Scientist: The target is a ferroxidase from Tremellomycetes: MTTEEYERVSERDMDTLHENLEILCEDFGQGDWEVEYSSGVMNLTIPSHGTYVINKQPPNQQIWISSPVSGPSRFDYVGSEEEGRWVHHRRPEVKLGELLDSEMREILSSEGVDGKEWAGTGLR

The starting binder is a nanobody: QVQLVESGGGLVQAGDSLRLSCAASGRTSSIFGMAWFRQAPGKEREFVAAILGIYGFTYYADSVRGRFTISKDNAKNTVNLRMNSLKSEDTAIYYCAAAKGPTWPEGLVPEAYDYWGQGTQVTVSS

The two are predicted to dock like this:
Amino acid sequence: MTTEEYERVSERDMDTLHENLEILCEDFGQGDWEVEYSSGVMNLTIPSHGTYVINKQPPNQQIWISSPVSGPSRFDYVGSEEEGRWVHHRRPEVKLGELLDSEMREILSSEGVDGKEWAGTGLR
Amino acid sequence: QVQLVESGGGLVQAGDSLRLSCAASGRTSSIFGMAWFRQAPGKEREFVAAILGIYGFTYYADSVRGRFTISKDNAKNTVNLRMNSLKSEDTAIYYCAAAKGPTWPEGLVPEAYDYWGQGTQVTVSS
Repeated sequence: MTTEEYERVSERDMDTLHENLEILCEDFGQGDWEVEYSSGVMNLTIPSHGTYVINKQPPNQQIWISSPVSGPSRFDYVGSEEEGRWVHHRRPEVKLGELLDSEMREILSSEGVDGKEWAGTGLR
Repeated sequence: QVQLVESGGGLVQAGDSLRLSCAASGRTSSIFGMAWFRQAPGKEREFVAAILGIYGFTYYADSVRGRFTISKDNAKNTVNLRMNSLKSEDTAIYYCAAAKGPTWPEGLVPEAYDYWGQGTQVTVSS
């Protein structure tokens, strides 16, 4: 994909993720969950479980994550700008949106919070 | 509460393969990750392999990388350790462990795990 295409899809999806993680923190967090997105790096702090770091990696045209649940992972964008998905670079069955959705719901469940009303990350 | 039961240990020759299994029962929905540790006589318990999260991301001690494979069977709530090219230094009691909370990056030490099996002996003779 071109640099311009990467910047459009990555920024769109990071903005979507940021918006939905803000909702997660506000509506389902314990008052001390925080999310911040700046300069291509997103930090989601969950004091009882650790910190997610999610960042754009333009040289590789990837999004990288560090998850306190599953460890570090790297994702490639696969498909068209409108219909594509962020796919794990070694495990094509693993998609970024589904991974984060499942981990957030697992964390909420461990906190005794029903996360079914949270719409998810908004990523495909 | 989670109960872990290991099986598959035994006496084998150097170069052989062996498969350990760990069956989890009880409140298994609270488990964030599972691991194998081992303890040789006179040594501290050491990390062997871990499988973390719903998608099963795997991590290995350098001493076993390329020879051992950790995997899980979600339908049976079991975690397996396939051990190939066994050496005499692999002789140990192997323990299955499970964590009720997130373990990265500390998931490579015994203190990160809340539940432990009884252990199964693996003896590798030359």

Where do they meet?

Colleague: Numbering each chain sequentially, the site includes the target's Ser67–Gly71 loop, strand residues His49, Pro72 and His88, loop residues Arg91 and Val94, and a helical face from Glu98 to Ser110. The binder presents Phe32 from CDR1, Ile54, Tyr55, Gly56, Phe57 and Tyr59 from CDR2, and Pro102 and Trp104 from CDR3. All structures and binding effects here come from computation, not measurement.

Scientist: With that design as the incumbent, what does W104Y do?

Colleague: It is expected to hurt badly. Tryptophan lies against the target's Pro68, Gly71 and Pro72, with a backbone hydrogen bond to Pro68. The tyrosine variant cannot be placed reliably, suggesting this patch needs the broader ring.

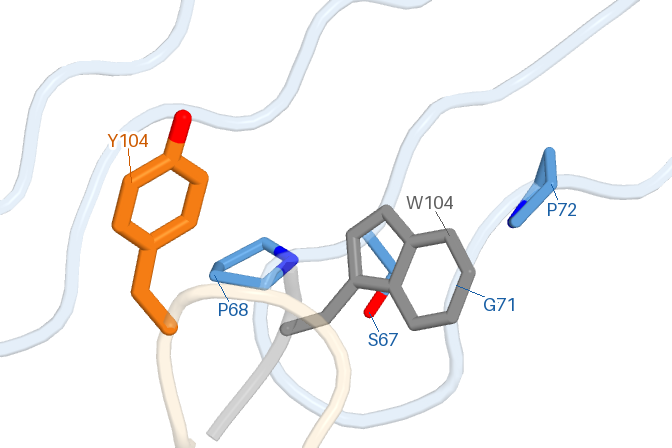
W104Y, old side chain gray and new orange, with target Pro68, Gly71 and Pro72 in blue. In every panel, a dashed line is a polar contact in that particular model; the text counts only contacts that most of the models share.

Scientist: And Y55F?

Colleague: Affinity is expected to fall sharply. Tyr55 touches the target's Val94 and Leu99, and its backbone hydrogen-bonds to Arg91. Phenylalanine lacks only the hydroxyl yet yields no dependable pose, which those contacts don't explain.

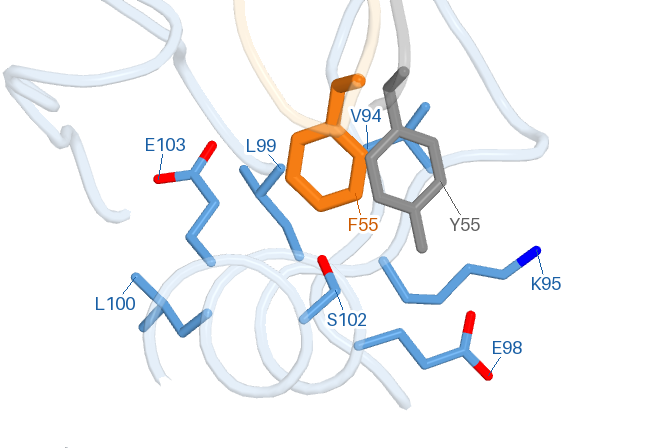
Y55F beside target Val94 and Leu99.

Scientist: What about F32L/Y55Q?

Colleague: The pair greatly underperforms in silico. Phe32 spans the target's His49, Val69, Glu106 and Ser110. Replacing two aromatic rings leaves the docking uncertain, perhaps through lost packing, though neither edit can be singled out.

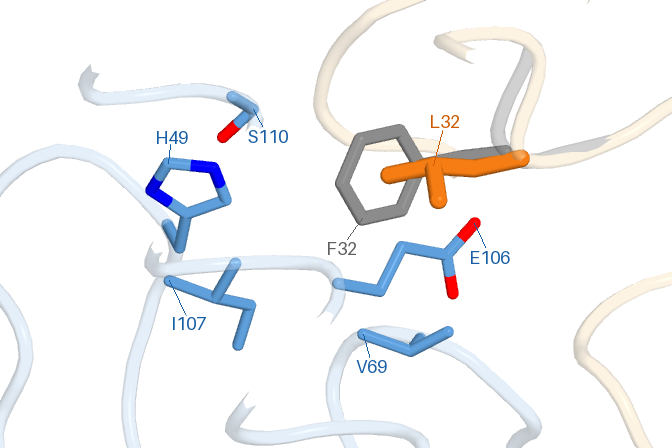
F32L among target His49, Val69, Glu106 and Ser110.

Scientist: Y59L/P102E?

Colleague: These are expected to reduce affinity greatly. Tyr59 hydrogen-bonds to the target's Ser70 backbone and touches Pro72, while the binder's Pro102 rests on target His49, Pro68 and Val69. No clear binding mode remains; the lost tyrosine, the added charge or both could be responsible.

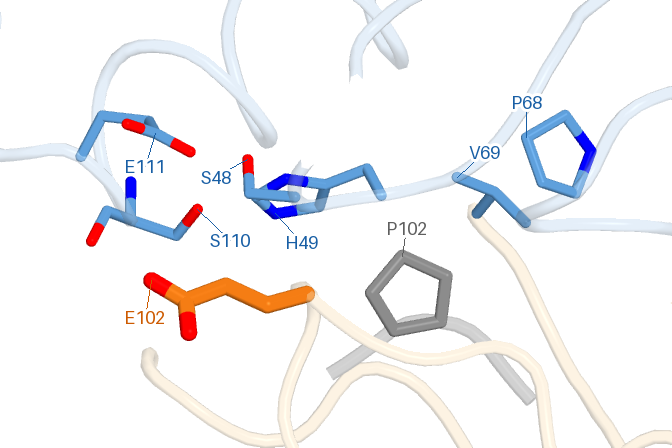
P102E near target His49, Pro68 and Val69.

Scientist: How does P102R fare?

Colleague: It outperforms in silico and becomes the incumbent. Of proline's target partners, arginine keeps only His49, but the binder's Gly53 and Thr103 gain hydrogen bonds to the target's Val69 backbone. Target Arg91 picks up binder Phe57 while losing its bond to Gly56. The benefit may come from this wider resettling.

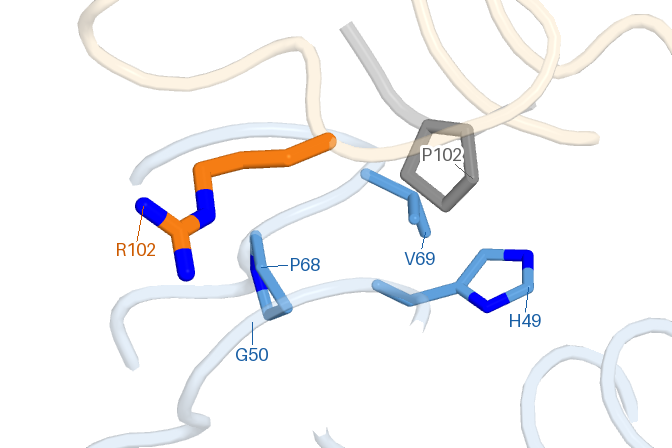
P102R with target His49, Gly50, Pro68 and Val69.

Scientist: What does I54L do?

Colleague: It is expected to make little difference, so the incumbent stays. Leucine, similarly sized and nonpolar, retains the target's Ser102 and Glu106. It drops target Glu103, and binder Phe32 leaves Ser110, apparently at little cost.

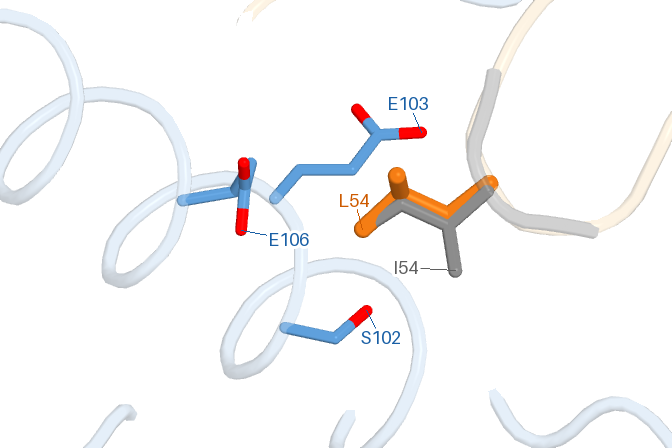
I54L beside target Ser102, Glu103 and Glu106.

Scientist: And I54S/T103V?

Colleague: Together they are expected to help, and both are kept. Ser54 trades isoleucine's packing for a hydrogen bond to the target's Glu106. In CDR3, Val103 keeps a backbone bond to target Pro68 and nestles against Val69 instead of hydrogen-bonding to it. Matching polar with polar and nonpolar with nonpolar plausibly helps, but the contributions are inseparable.

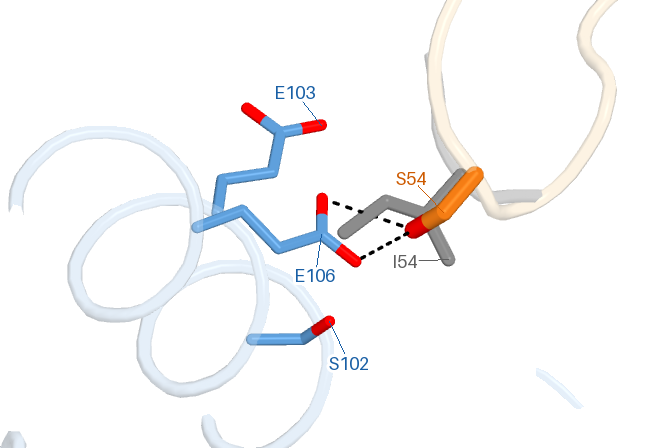
I54S beside target Ser102, Glu103 and Glu106.

Scientist: G101R, in CDR3?

Colleague: That underperforms the incumbent in silico. Glycine grazes the target's His49 and Val69; arginine adds only glancing contact with Ser48 and Pro68, while binder Phe32 loses target Ser110. The bulk seems to buy no firm interaction.

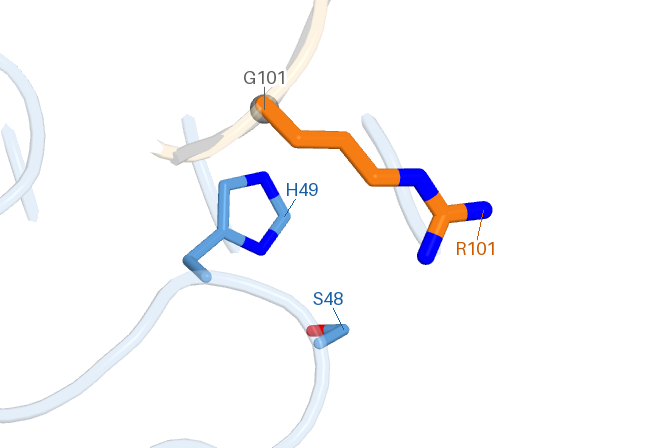
G101R near target Ser48 and His49.

Scientist: What about L52Y in CDR2?

Colleague: It is expected to hurt severely. Leucine sits against the target's Ser70, whereas the tyrosine variant has no convincing placement. The larger ring may crowd this loop.

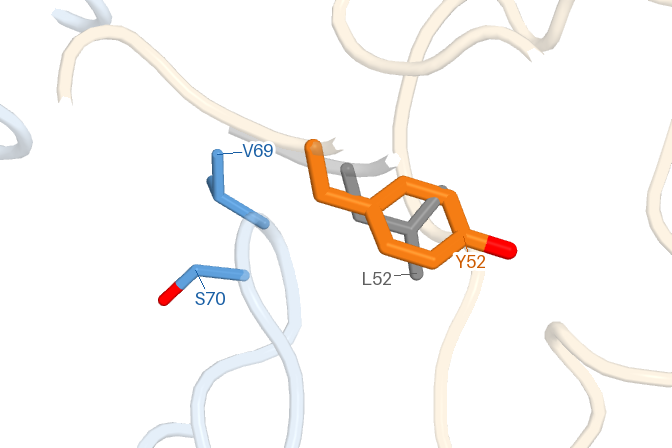
L52Y beside target Val69 and Ser70.

Scientist: S30G, in CDR1?

Colleague: The trial is roughly a tie in silico, so serine stays. It has no persistent partner, and glycine merely brushes the target's Ser110, which binder Phe32 lets go. The position looks peripheral.

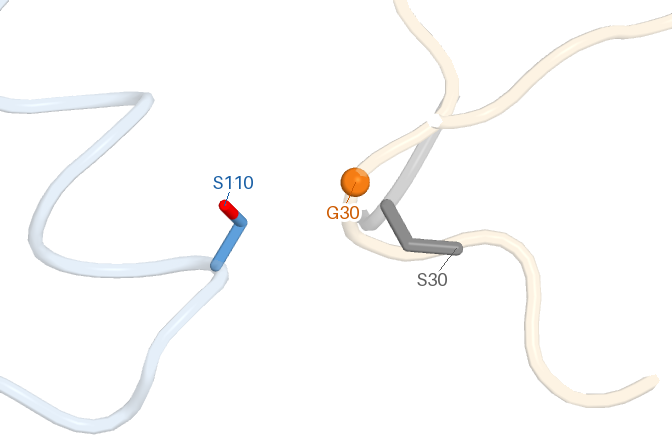
S30G near target Ser110.

Scientist: How about G56D/Y59V?

Colleague: A large drop in affinity is expected. Aspartate, like glycine, only skims the target's Arg91, forming no evident salt bridge. Valine gives up tyrosine's hydrogen bond to target Ser70 and its contact with Pro72. That loss is a plausible cause, though aspartate may contribute.

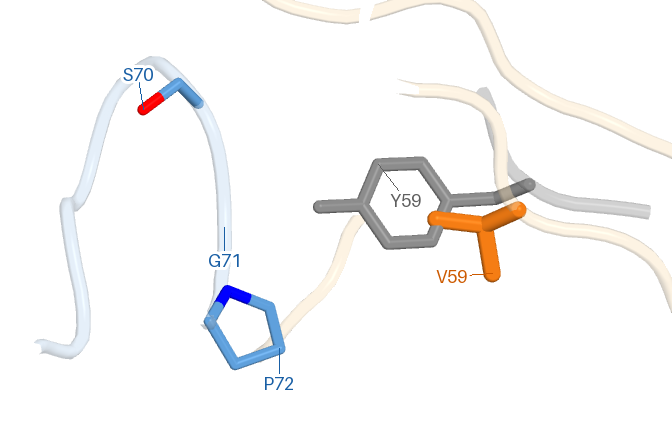
Y59V with target Ser70, Gly71 and Pro72.

Scientist: And F32W?

Colleague: This edit is expected to reduce affinity. Tryptophan retains the target's His49, Val69, Glu106 and Ile107 but loses Ser110. The bigger ring probably fits less neatly between loop and helix.

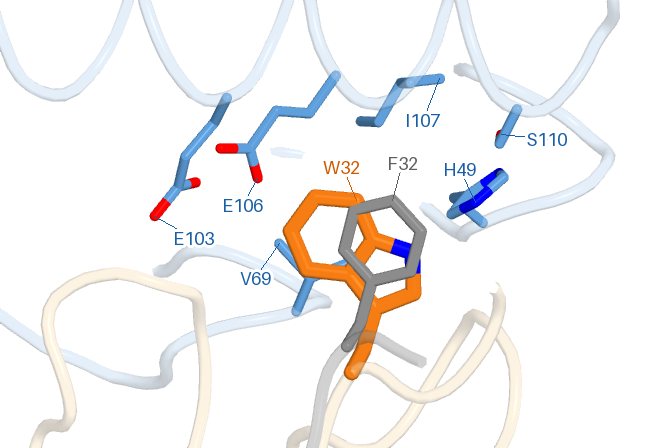
F32W among target His49, Val69, Glu106, Ile107 and Ser110.

Scientist: What happens with Y55L/R102L?

Colleague: In silico it underperforms by a wide margin. The binder gives up its ring against target Val94 and Leu99 and its arginine against His49 and Gly50, and no trustworthy pose emerges. Either leucine may lack the necessary reach.

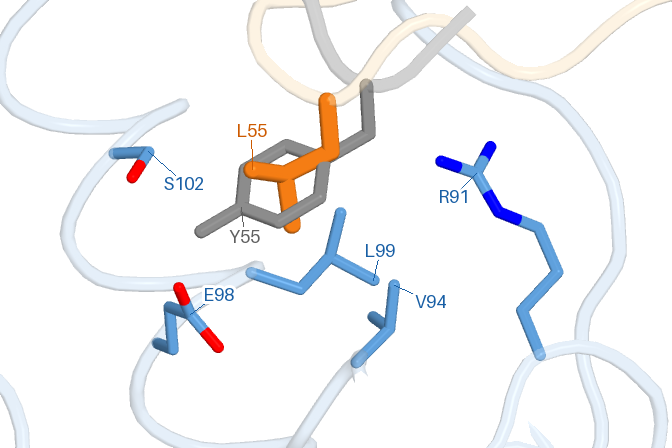
Y55L near target Arg91, Val94 and Leu99.

Scientist: Y55D alone?

Colleague: That is expected to hurt greatly. A short, charged side chain replaces the ring facing the target's Val94 and Leu99, and the docking becomes uncertain. Aspartate probably suits neither those nonpolar residues nor the nearby target Glu98 and Glu103.

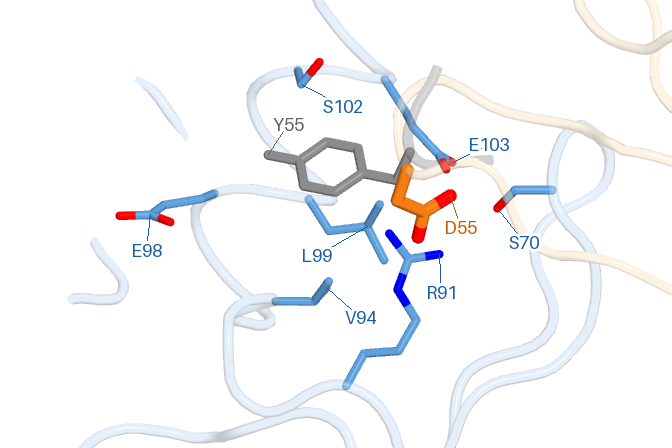
Y55D with target Val94, Glu98, Leu99 and Glu103.

Scientist: What does F57P do?

Colleague: It is expected to reduce affinity steeply. Phenylalanine bridges the target's Ser70, His88, Arg91 and Leu99; with proline, no reliable arrangement appears. Proline removes the aromatic surface and may also distort the CDR2 backbone.

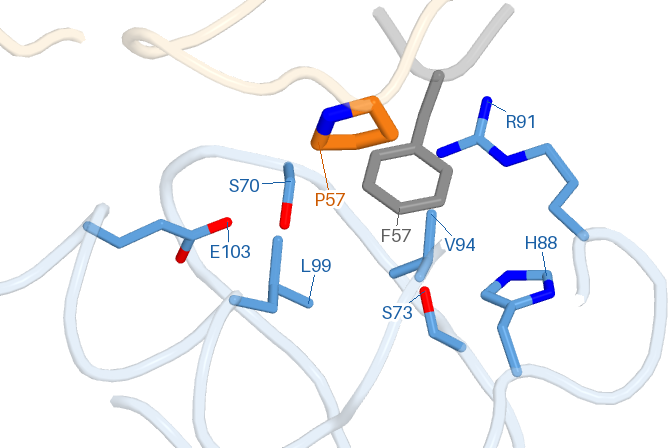
F57P among target Ser70, His88, Arg91 and Leu99.

Scientist: And R102P/L108S, both in CDR3?

Colleague: The combination outperforms in silico and is the new incumbent. Restored proline exchanges the target's Gly50 for Pro68 and Val69, keeping His49. Meanwhile binder Leu52 leaves target Ser70, and binder Gly53 and Ser54 lose their hydrogen bonds to target Val69 and Glu106. Position 108 has no lasting contact either way. Since arginine did better than proline earlier, the gain may reflect Ser108 or the changed neighbours; the contacts don't settle it.

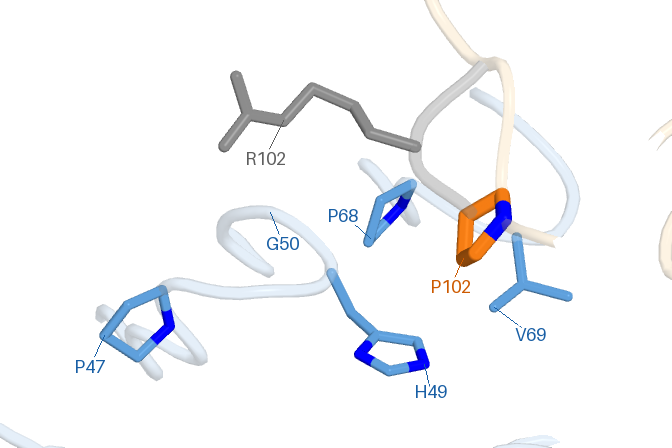
R102P with target His49, Gly50, Pro68 and Val69.

Scientist: What about E106R in the binder's CDR3?

Colleague: It is expected to enhance affinity and is carried forward. Neither side chain touches the target steadily, so contacts offer no explanation. Swapping negative for positive charge might suit this acidic target at longer range.

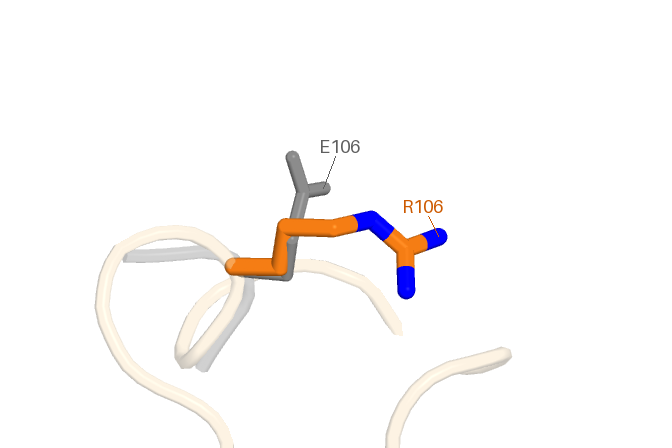
E106R on the binder, with no target residue close enough to draw.

Scientist: F32L/F57P?

Colleague: This pair heavily underperforms in silico. Phe32 covers the target's Val69, Glu106, Ile107 and Ser110, and Phe57 covers its Ser70, His88 and Leu99. Without those rings, the binder has no credible placement. F57P was already damaging alone, so the share of F32L is unknown.

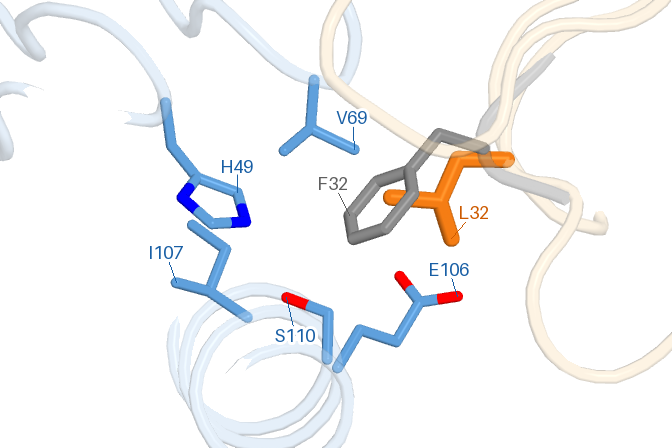
F32L among target Val69, Glu106, Ile107 and Ser110.

Scientist: Which design is best overall?

Colleague: The one carrying I54S/T103V/E106R/L108S, with Pro102 as at the start. It far outperforms the starting design in silico, and its interface is confidently predicted: QVQLVESGGGLVQAGDSLRLSCAASGRTSSIFGMAWFRQAPGKEREFVAAILGSYGFTYYADSVRGRFTISKDNAKNTVNLRMNSLKSEDTAIYYCAAAKGPVWPRGSVPEAYDYWGQGTQVTVSS

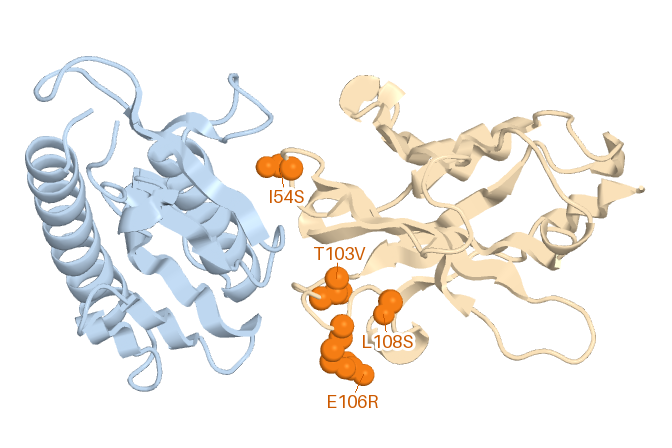
The final complex, target pale blue and binder pale orange, with side chains that differ from the start as orange spheres.

Scientist: So what does this target want from a binder?

Colleague: The predictions favor aromatic side chains around the target's Ser67–Gly71 loop and neighbouring helix. The binder's Trp104 covers target Pro68 and Pro72, its Phe32 spans target Val69 and the helix, and its Phe57 reaches target Ser70, His88 and Leu99. Tyrosine is favored at binder position 55, against target Val94 and Leu99, and probably at 59, bonding to the target's Ser70 backbone.

Around those rings, they favor the binder's small, polar Ser54, now hydrogen-bonded to target Ser102, together with nonpolar Val103. Backbone hydrogen bonds tie binder positions 55 and 56 to target Arg91, and 103 and 104 to target Pro68. Binder position 102 accepts proline or arginine, depending on context. Away from direct contact, the binder's Arg106 is favored, as is Ser108 paired with Pro102.

They argue against shrinking the aromatic residues, removing even the hydroxyl of Tyr55, putting proline at 57, or adding bulk at binder positions 32, 52 and 101.